The target was a bacterial HIRAN domain-containing protein, possibly a single domain of it. Its site was a largely hydrophobic patch of strands, bordered by loops and by helices carrying charged side chains.

Target sequence: MRENYFITITGLNHYYDKVPFEIGRILKIVKEPQNEYDDEAIRVELPYIGTVGYVANSSDTVFKGTISSGRLYDRIGDYAYVQVCFITHSNVIALVLSPKEVEKNSKEEEVQEIVKKLKTMIK

Starting binder, a nanobody (VHH): EVQLVESGGGVVQPGGSLRLSCAASGFTFDDHYLYWYRQAAGIERELIASILSDTLLLYVDSVKGRFTISRDNSENTMYLQMNSLRAEDTGLYYCAALDIYDRGTTIEESGYWGQGTLVTVSS

Predicted structure:
Amino acid sequence: MRENYFITITGLNHYYDKVPFEIGRILKIVKEPQNEYDDEAIRVELPYIGTVGYVANSSDTVFKGTISSGRLYDRIGDYAYVQVCFITHSNVIALVLSPKEVEKNSKEEEVQEIVKKLKTMIK
Amino acid sequence: EVQLVESGGGVVQPGGSLRLSCAASGFTFDDHYLYWYRQAAGIERELIASILSDTLLLYVDSVKGRFTISRDNSENTMYLQMNSLRAEDTGLYYCAALDIYDRGTTIEESGYWGQGTLVTVSS
């Protein structure tokens, strides 16, 4: 049985809420060792858009069955990829992908569609 | 050819229970995420539940505590046990599948969908 790490993406209300996320979409996660609030912080980002959320790292935000950013930190390099698996009104659950799974990265067309949608939401 | 067939819908009084089934054929059950969605008249389909692993079962807040998702791999079938049904649970219930490894797709673009089974909750 292969080991699968699921994460909780949180902090959505500080960015673009759920707009950047759709089940199946692949996003990049990047370590932030110089984050002034949490040296285990891992940001979630999309190309051209920037930060869209963070990997949860507290007992209040980490869903049961998902791994915290602190426990994931030493299991990945400086960055990794995740695929959206489930979306609630306030959080997103995603699967951490192996490098070979990432060889099929998000297409430029998909990113441009997200950018258009976000522009209609941002005044 | 991938097929998903829902069954078990019907008419039930408020507070009652129903058990929905989703029989799958034409794909490897373990290579897909499986979902339940529902659609009330005049609105978009909404995600309600998923089974991501044997230990990671997820629900939206409106059904949490009342609905239970499960699967039987030997029968290639997923279930939704619905308890304490309310009028707002009325709608068409769909199962859906997303291939974990098929890159560049989202469930809206390339998901497999059943035809739906109708649940009516009324006195």

Numbering ran sequentially along each chain and followed no antibody scheme. All structures and changes in binding were computed, and none was checked by measurement.

In the starting model, binder Tyr33 and Leu52 rested on target Phe6 and Cys85, while binder Leu47, Ser50, Leu58 and Val60 gathered around target Phe86. Binder Tyr35 spanned target Cys85 and Ile23, and CDR3 ran along the target's Glu22–Ile23 loop.

Round 1 assessed the Arg103Glu/Thr105Gln/Glu108Thr variant, whose predicted binding was far weaker than that of the starting design. Binder Arg103 had hydrogen-bonded to the backbone of target Val102 and leaned on target Glu103. Binder Thr105 had only grazed the surface, and Glu108 had sat against the like-charged target Glu22. The variant could not be placed reliably and was dropped. A new carboxylate near target glutamates may have been repelled, though no edit was isolated.

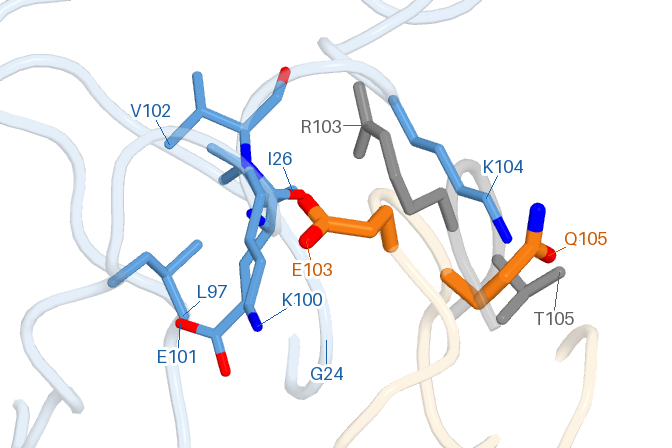
Arg103Glu and Thr105Gln, laid onto the earlier pose near target Gly24, Glu101 and Val102, with old side chains gray, new ones orange and target residues blue. Each close-up shows one of several predicted models, with close polar atoms joined by dashes; the text follows the consensus of the predictions, so the two can differ.

Introduced in round 2, Tyr33Phe/Ser53Ile/Thr105Ser gave an improved predicted affinity, and the variant became the current lead. Binder Phe33 kept the tyrosine's contacts with target Phe6 and Cys85. In CDR2, Ile53 reached target Phe6, where serine had made no steady contact, while binder Ser105 remained peripheral. Fuller hydrophobic cover of the target ring was a plausible cause, but the credit belonged to the edits jointly.

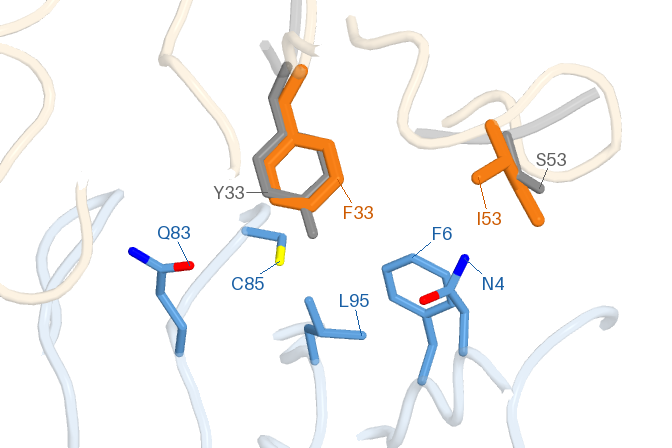
Tyr33Phe and Ser53Ile beside target Phe6, Cys85 and Leu95.

Under Leu58Thr/Ile107Val/Glu108Pro, in round 3, the interface was predicted to become far weaker. Binder Leu58 had lain against target Phe86 and Ile93, binder Ile107 had packed and paired backbones with target Ile23, and binder Glu108 had hardly met target Glu22. No dependable pose emerged, and the lead stood. The shorter side chains may have cost packing, or proline may have distorted the neighbouring backbone pairing.

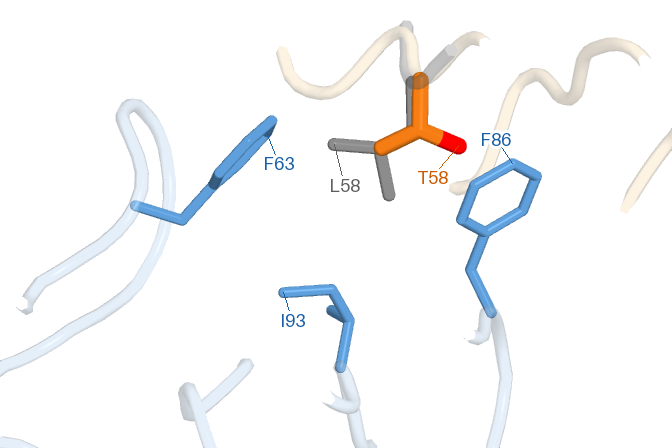
Leu58Thr with target Phe63, Phe86 and Ile93.

In round 4, Phe33Asp seemed to diminish modelled affinity sharply and was discarded. The CDR1 ring had covered target Phe6 and Cys85, and with aspartate there the binder found no convincing placement. Burying a carboxylate against nonpolar groups strips it of water without offering a partner, which probably compounded the loss of the ring.

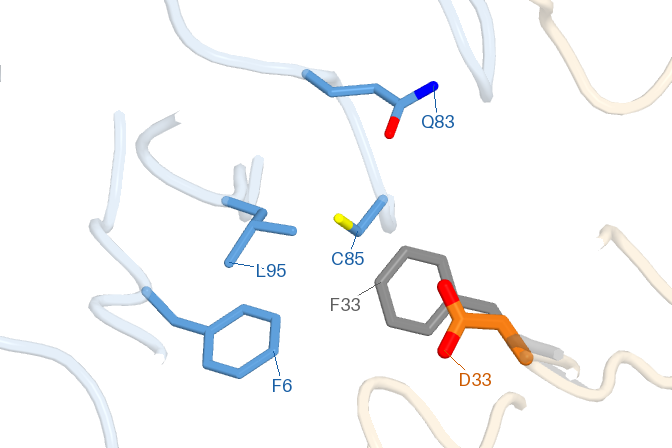
Phe33Asp, laid onto the earlier pose near target Phe6, Gln83 and Cys85.

The round 5 variant, Ser50Lys/Leu98Arg/Tyr101Asn, was predicted to bind far more weakly than the current lead. Binder Ser50 had sat against target Phe86 and binder Leu98 against target Ile23, while binder Tyr101 had just brushed target Arg2. The new complex was too uncertain to interpret, and the edits were left behind. A long, charged lysine crowding target Phe86 was one possible cause.

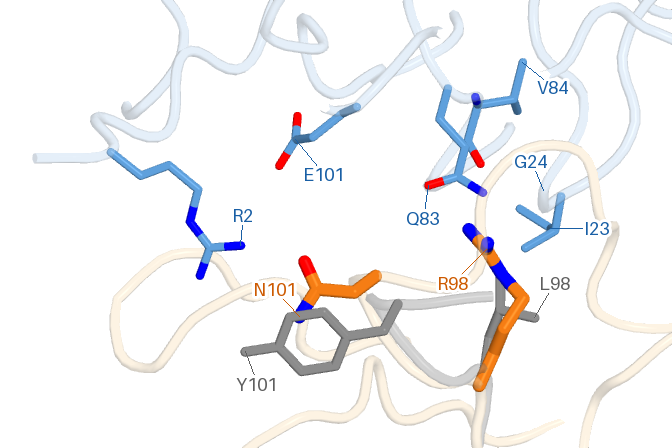
Tyr101Asn and Leu98Arg, laid onto the earlier pose near target Arg2, Ile23 and Gln83.

Brought into the binder in round 6, Asp30Ser/Ile100Arg/Gly104Phe raised the computed affinity and made a new lead. In CDR3, Arg100 hydrogen-bonded to target Asn4, where isoleucine had lacked a steady partner, and binder Phe104 settled on target Ile26, which glycine had only skimmed. Binder position 30 made no lasting contact in either form. A donor for an amide and a ring for an aliphatic side chain both made chemical sense, though their shares could not be separated.

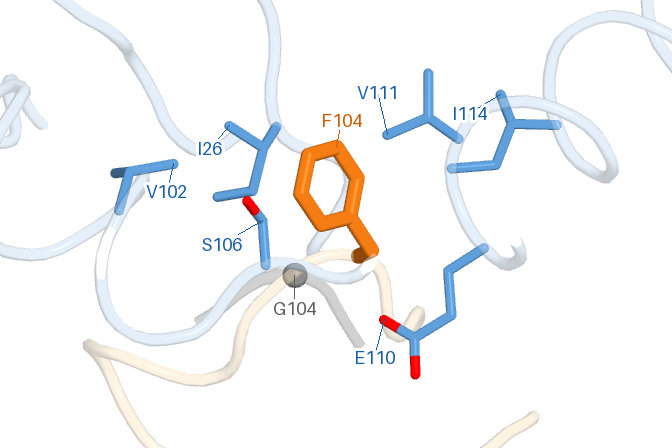
Gly104Phe near target Ile26, Val102 and Glu110, with the old binder laid onto the new pose.

With Leu56Val, in round 7, the interface was expected to weaken, so leucine stayed. In CDR2 it had touched both target Phe6 and Gly65, whereas valine reached only Phe6. Contacts appeared elsewhere with target Leu95 and Glu110, but binder Phe33, Val60 and Arg100 lost their respective holds on target Phe6, Phe86 and Asn4. The shorter, β-branched side chain apparently changed how the binder was seated.

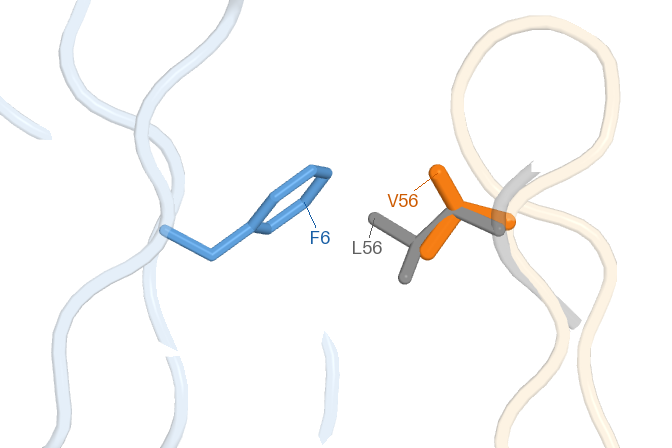
Leu56Val beside target Phe6, with the old binder laid onto the new pose.

In round 8, Ser50Phe/Asp99Ser/Ser105Gln appeared to reduce predicted affinity greatly and was not kept. Binder Phe50 extended beyond serine's partner, target Phe86, onto Phe6 and Cys85, while the CDR3 edits made little or no contact. The pose shifted: binder Phe33 left target Phe6 for Gln83, and binder Ile53 and Leu52 came off target Phe6 and Cys85, respectively. The added ring probably displaced residues that already covered the patch.

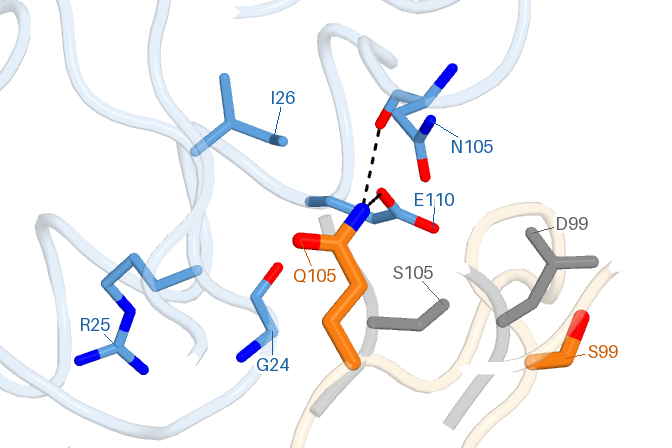
Ser105Gln and Asp99Ser with target Gly24, Ile26 and Glu110.

Round 9 examined Tyr101Arg, whose computed binding was weaker than that of the current lead. Neither side chain at this CDR3 position held a steady contact, and the only difference was that binder Leu58 gained target Phe63. The contacts did not explain the decline, and tyrosine was retained.

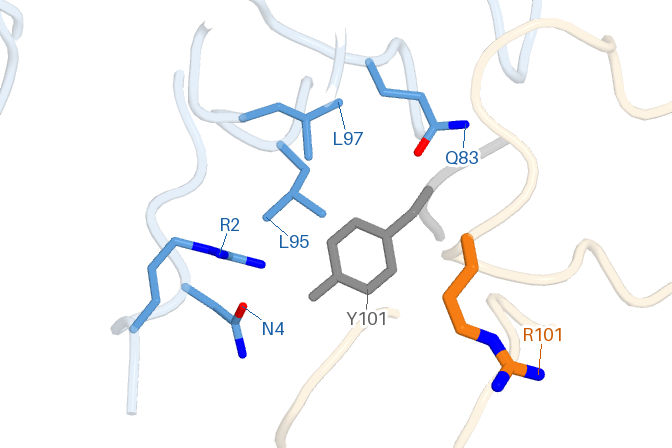
Tyr101Arg with target Arg2, Asn4, Gln83 and Leu97.

Placed in CDR1 in round 10, Tyr35Trp left predicted affinity severely compromised and was rejected. Like tyrosine, tryptophan lay against target Ile23 and Cys85 and hydrogen-bonded to the Cys85 backbone. Binder Leu58 again reached target Phe63, and binder Arg103 lost its salt bridge to target Glu101. The larger indole may have fitted poorly, but the contacts hardly accounted for so large a drop.

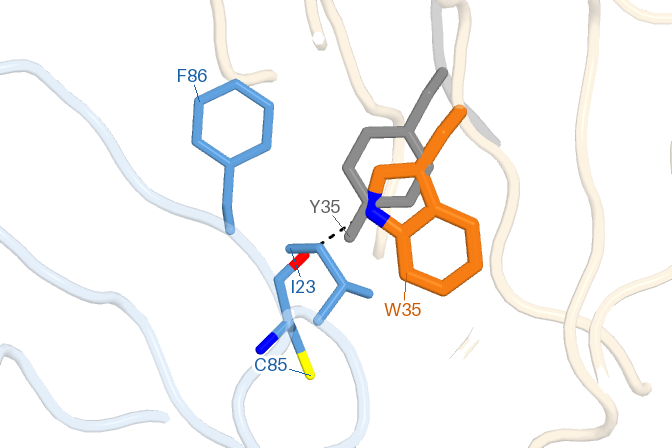
Tyr35Trp beside target Ile23, Cys85 and Phe86.

Under Leu98Thr, in round 11, the modelled interface became neither clearly stronger nor weaker, and the lead was unchanged. Threonine gave up leucine's contact with target Ile23 and found no replacement, while binder Leu58 picked up target Phe63. The lost packing seemed dispensable, perhaps because binder Tyr35 and Ile107 also covered target Ile23.

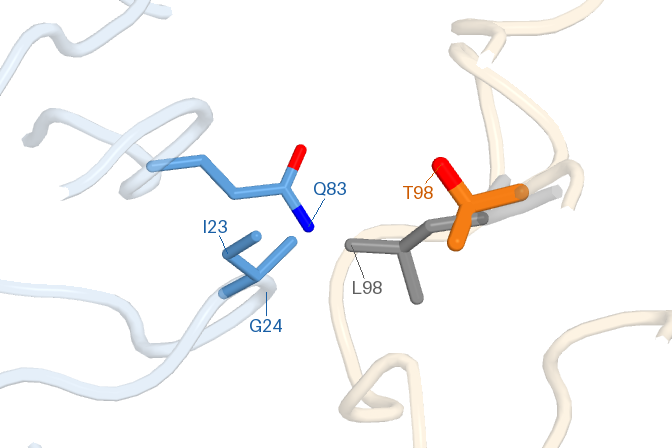
Leu98Thr with target Ile23, Gly24 and Gln83.

In round 12, Ser50Thr seemed to lower computed affinity and was set aside. Both side chains met target Phe86. Binder Ile53 gained target Asn4 and Leu95, and binder Leu58 gained target Phe63, but binder Phe33, Val60 and Arg100 lost the same contacts as in round 7. That an extra methyl group had such distant effects suggested there was little spare room here.

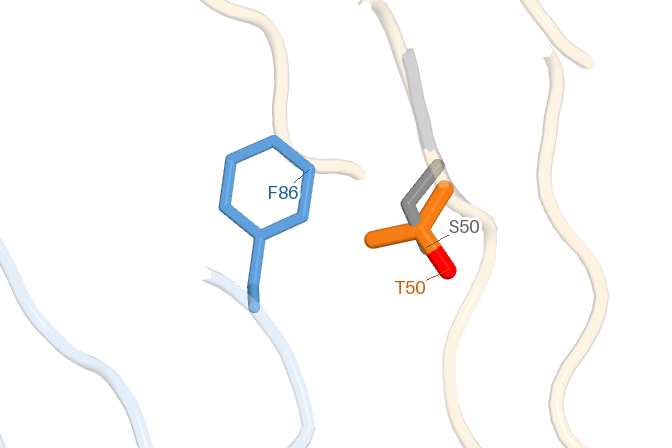
Ser50Thr beside target Phe86.

The round 13 variant, Leu56Ile/Tyr101Thr/Arg103Asn, was predicted to bind more weakly than the current lead, which stood. Binder Ile56, like valine before it, kept target Phe6 but missed Gly65. Binder Arg103 had rested on target Leu97 and paired with target Glu101, whereas the new Asn103 and Thr101 merely grazed the region around target Asn105. Despite fresh contacts with target Asn4, Gln83 and Leu95, binder Phe33 and Ile53 left target Phe6, and binder Leu58 left target Ile93. Either the disturbed packing or the missing salt bridge could have been responsible.

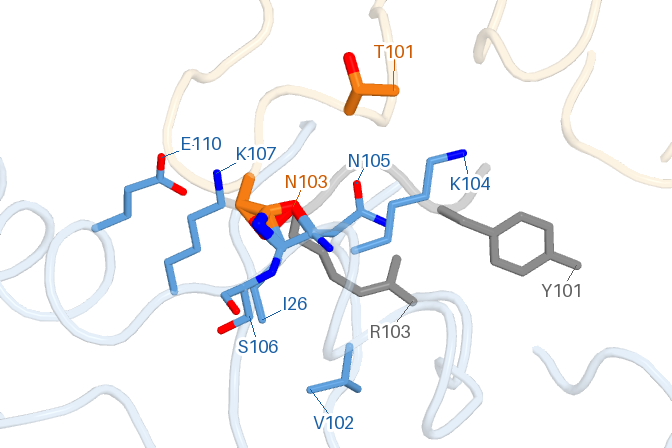
Arg103Asn and Tyr101Thr with target Lys104, Asn105 and Glu110.

Introduced alone in round 14, Leu58His gave a much poorer predicted affinity and went no further. The CDR2 leucine had bridged target Phe86 and Ile93, and with histidine no trustworthy binding mode was found. A flat, polar imidazole was presumably ill suited to that greasy surface, in keeping with round 3, which included a polar threonine here.

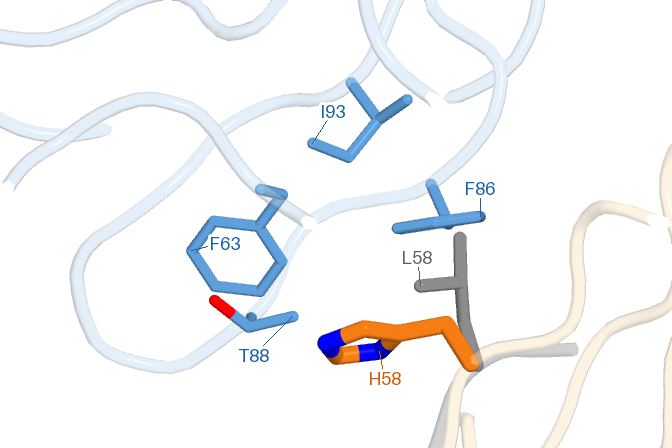
Leu58His with target Phe63, Phe86, Thr88 and Ile93.

With Ile53Thr/Asp99Ser/Tyr101Arg, in round 15, the interface was expected to stay about as strong, and the lead was kept. Binder Thr53 still touched target Phe6, and binder Ser99 now brushed target Gln83. Unlike in round 9, binder Arg101 engaged the target, with hydrogen bonds to Asn4 and Gln83, packing against Leu97 and a salt bridge to Glu101. Binder Arg103 lost its own bridge to that glutamate, so the gain may have been partly an exchange.

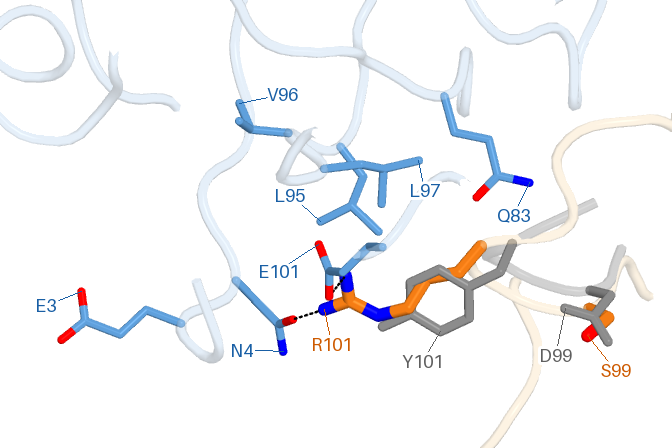
Tyr101Arg and Asp99Ser with target Asn4, Gln83, Leu97 and Glu101.

In round 16, Leu98Lys appeared to enhance predicted affinity and was carried forward. Leucine had packed against target Ile23, while lysine only skimmed target Gly24 and Gln83. Binder Leu58 gained target Phe63, but that had also happened in variants that fared worse, so the contacts left the improvement unexplained.

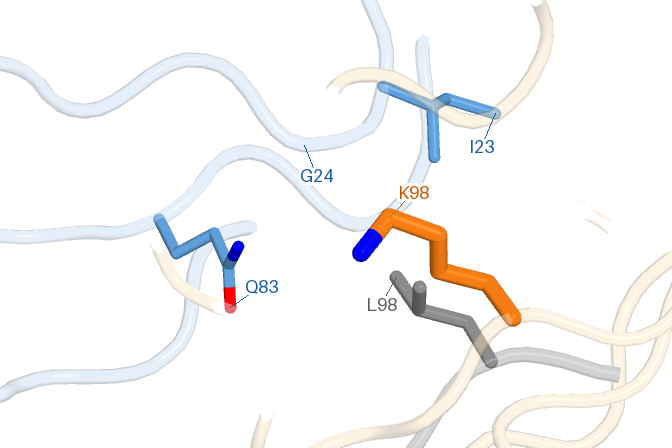
Leu98Lys with target Ile23, Gly24 and Gln83.

The best design overall was the round 16 lead, which carried Asp30Ser/Tyr33Phe/Ser53Ile/Leu98Lys/Ile100Arg/Gly104Phe/Thr105Ser. It was predicted to bind far better than the start, with a confidently modelled interface.

Final sequence: EVQLVESGGGVVQPGGSLRLSCAASGFTFSDHFLYWYRQAAGIERELIASILIDTLLLYVDSVKGRFTISRDNSENTMYLQMNSLRAEDTGLYYCAAKDRYDRFSTIEESGYWGQGTLVTVSS

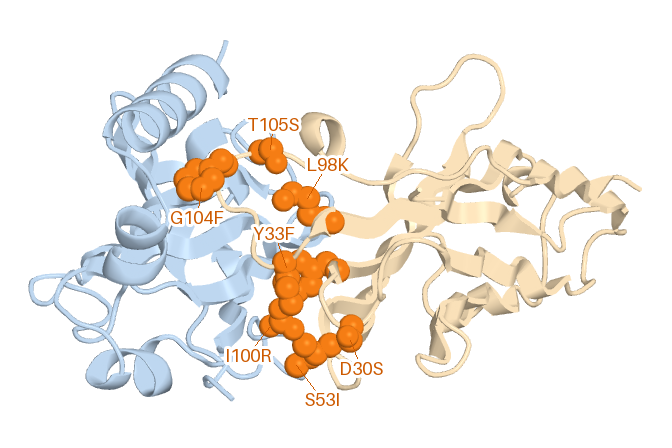
The whole final complex, with the target pale blue, the binder pale orange and side chains that differ from the start as orange spheres.

Taken together, the predictions favored a closely fitted hydrophobic cover over target Phe6, Cys85, Phe86 and Ile93. On the binder, that meant an aromatic ring at 33, tyrosine at 35, a small serine at 50 and leucines at 52, 56 and 58, with Ile53 beside them and framework Leu47 and Val60 in support. Binder Thr106 and Ile107 held the target's Glu22–Ile23 loop, although neither was tested alone, nor were positions 47, 52, 53 and 60.

At the rim, the predictions favored a more positively charged CDR3, with Lys98, Arg100 and an Arg103 that paired with target Glu101, yet arginine at binder position 101 was unfavorable on its own. These outer contacts were changeable: in the final model, binder Arg100 no longer bonded steadily to target Asn4, and binder Phe104 lay on target Asn105 and Ser106. The changes to avoid, by these predictions, were charged or polar side chains at binder positions 33 and 58, added bulk at 35 and 50, and β-branching at 56.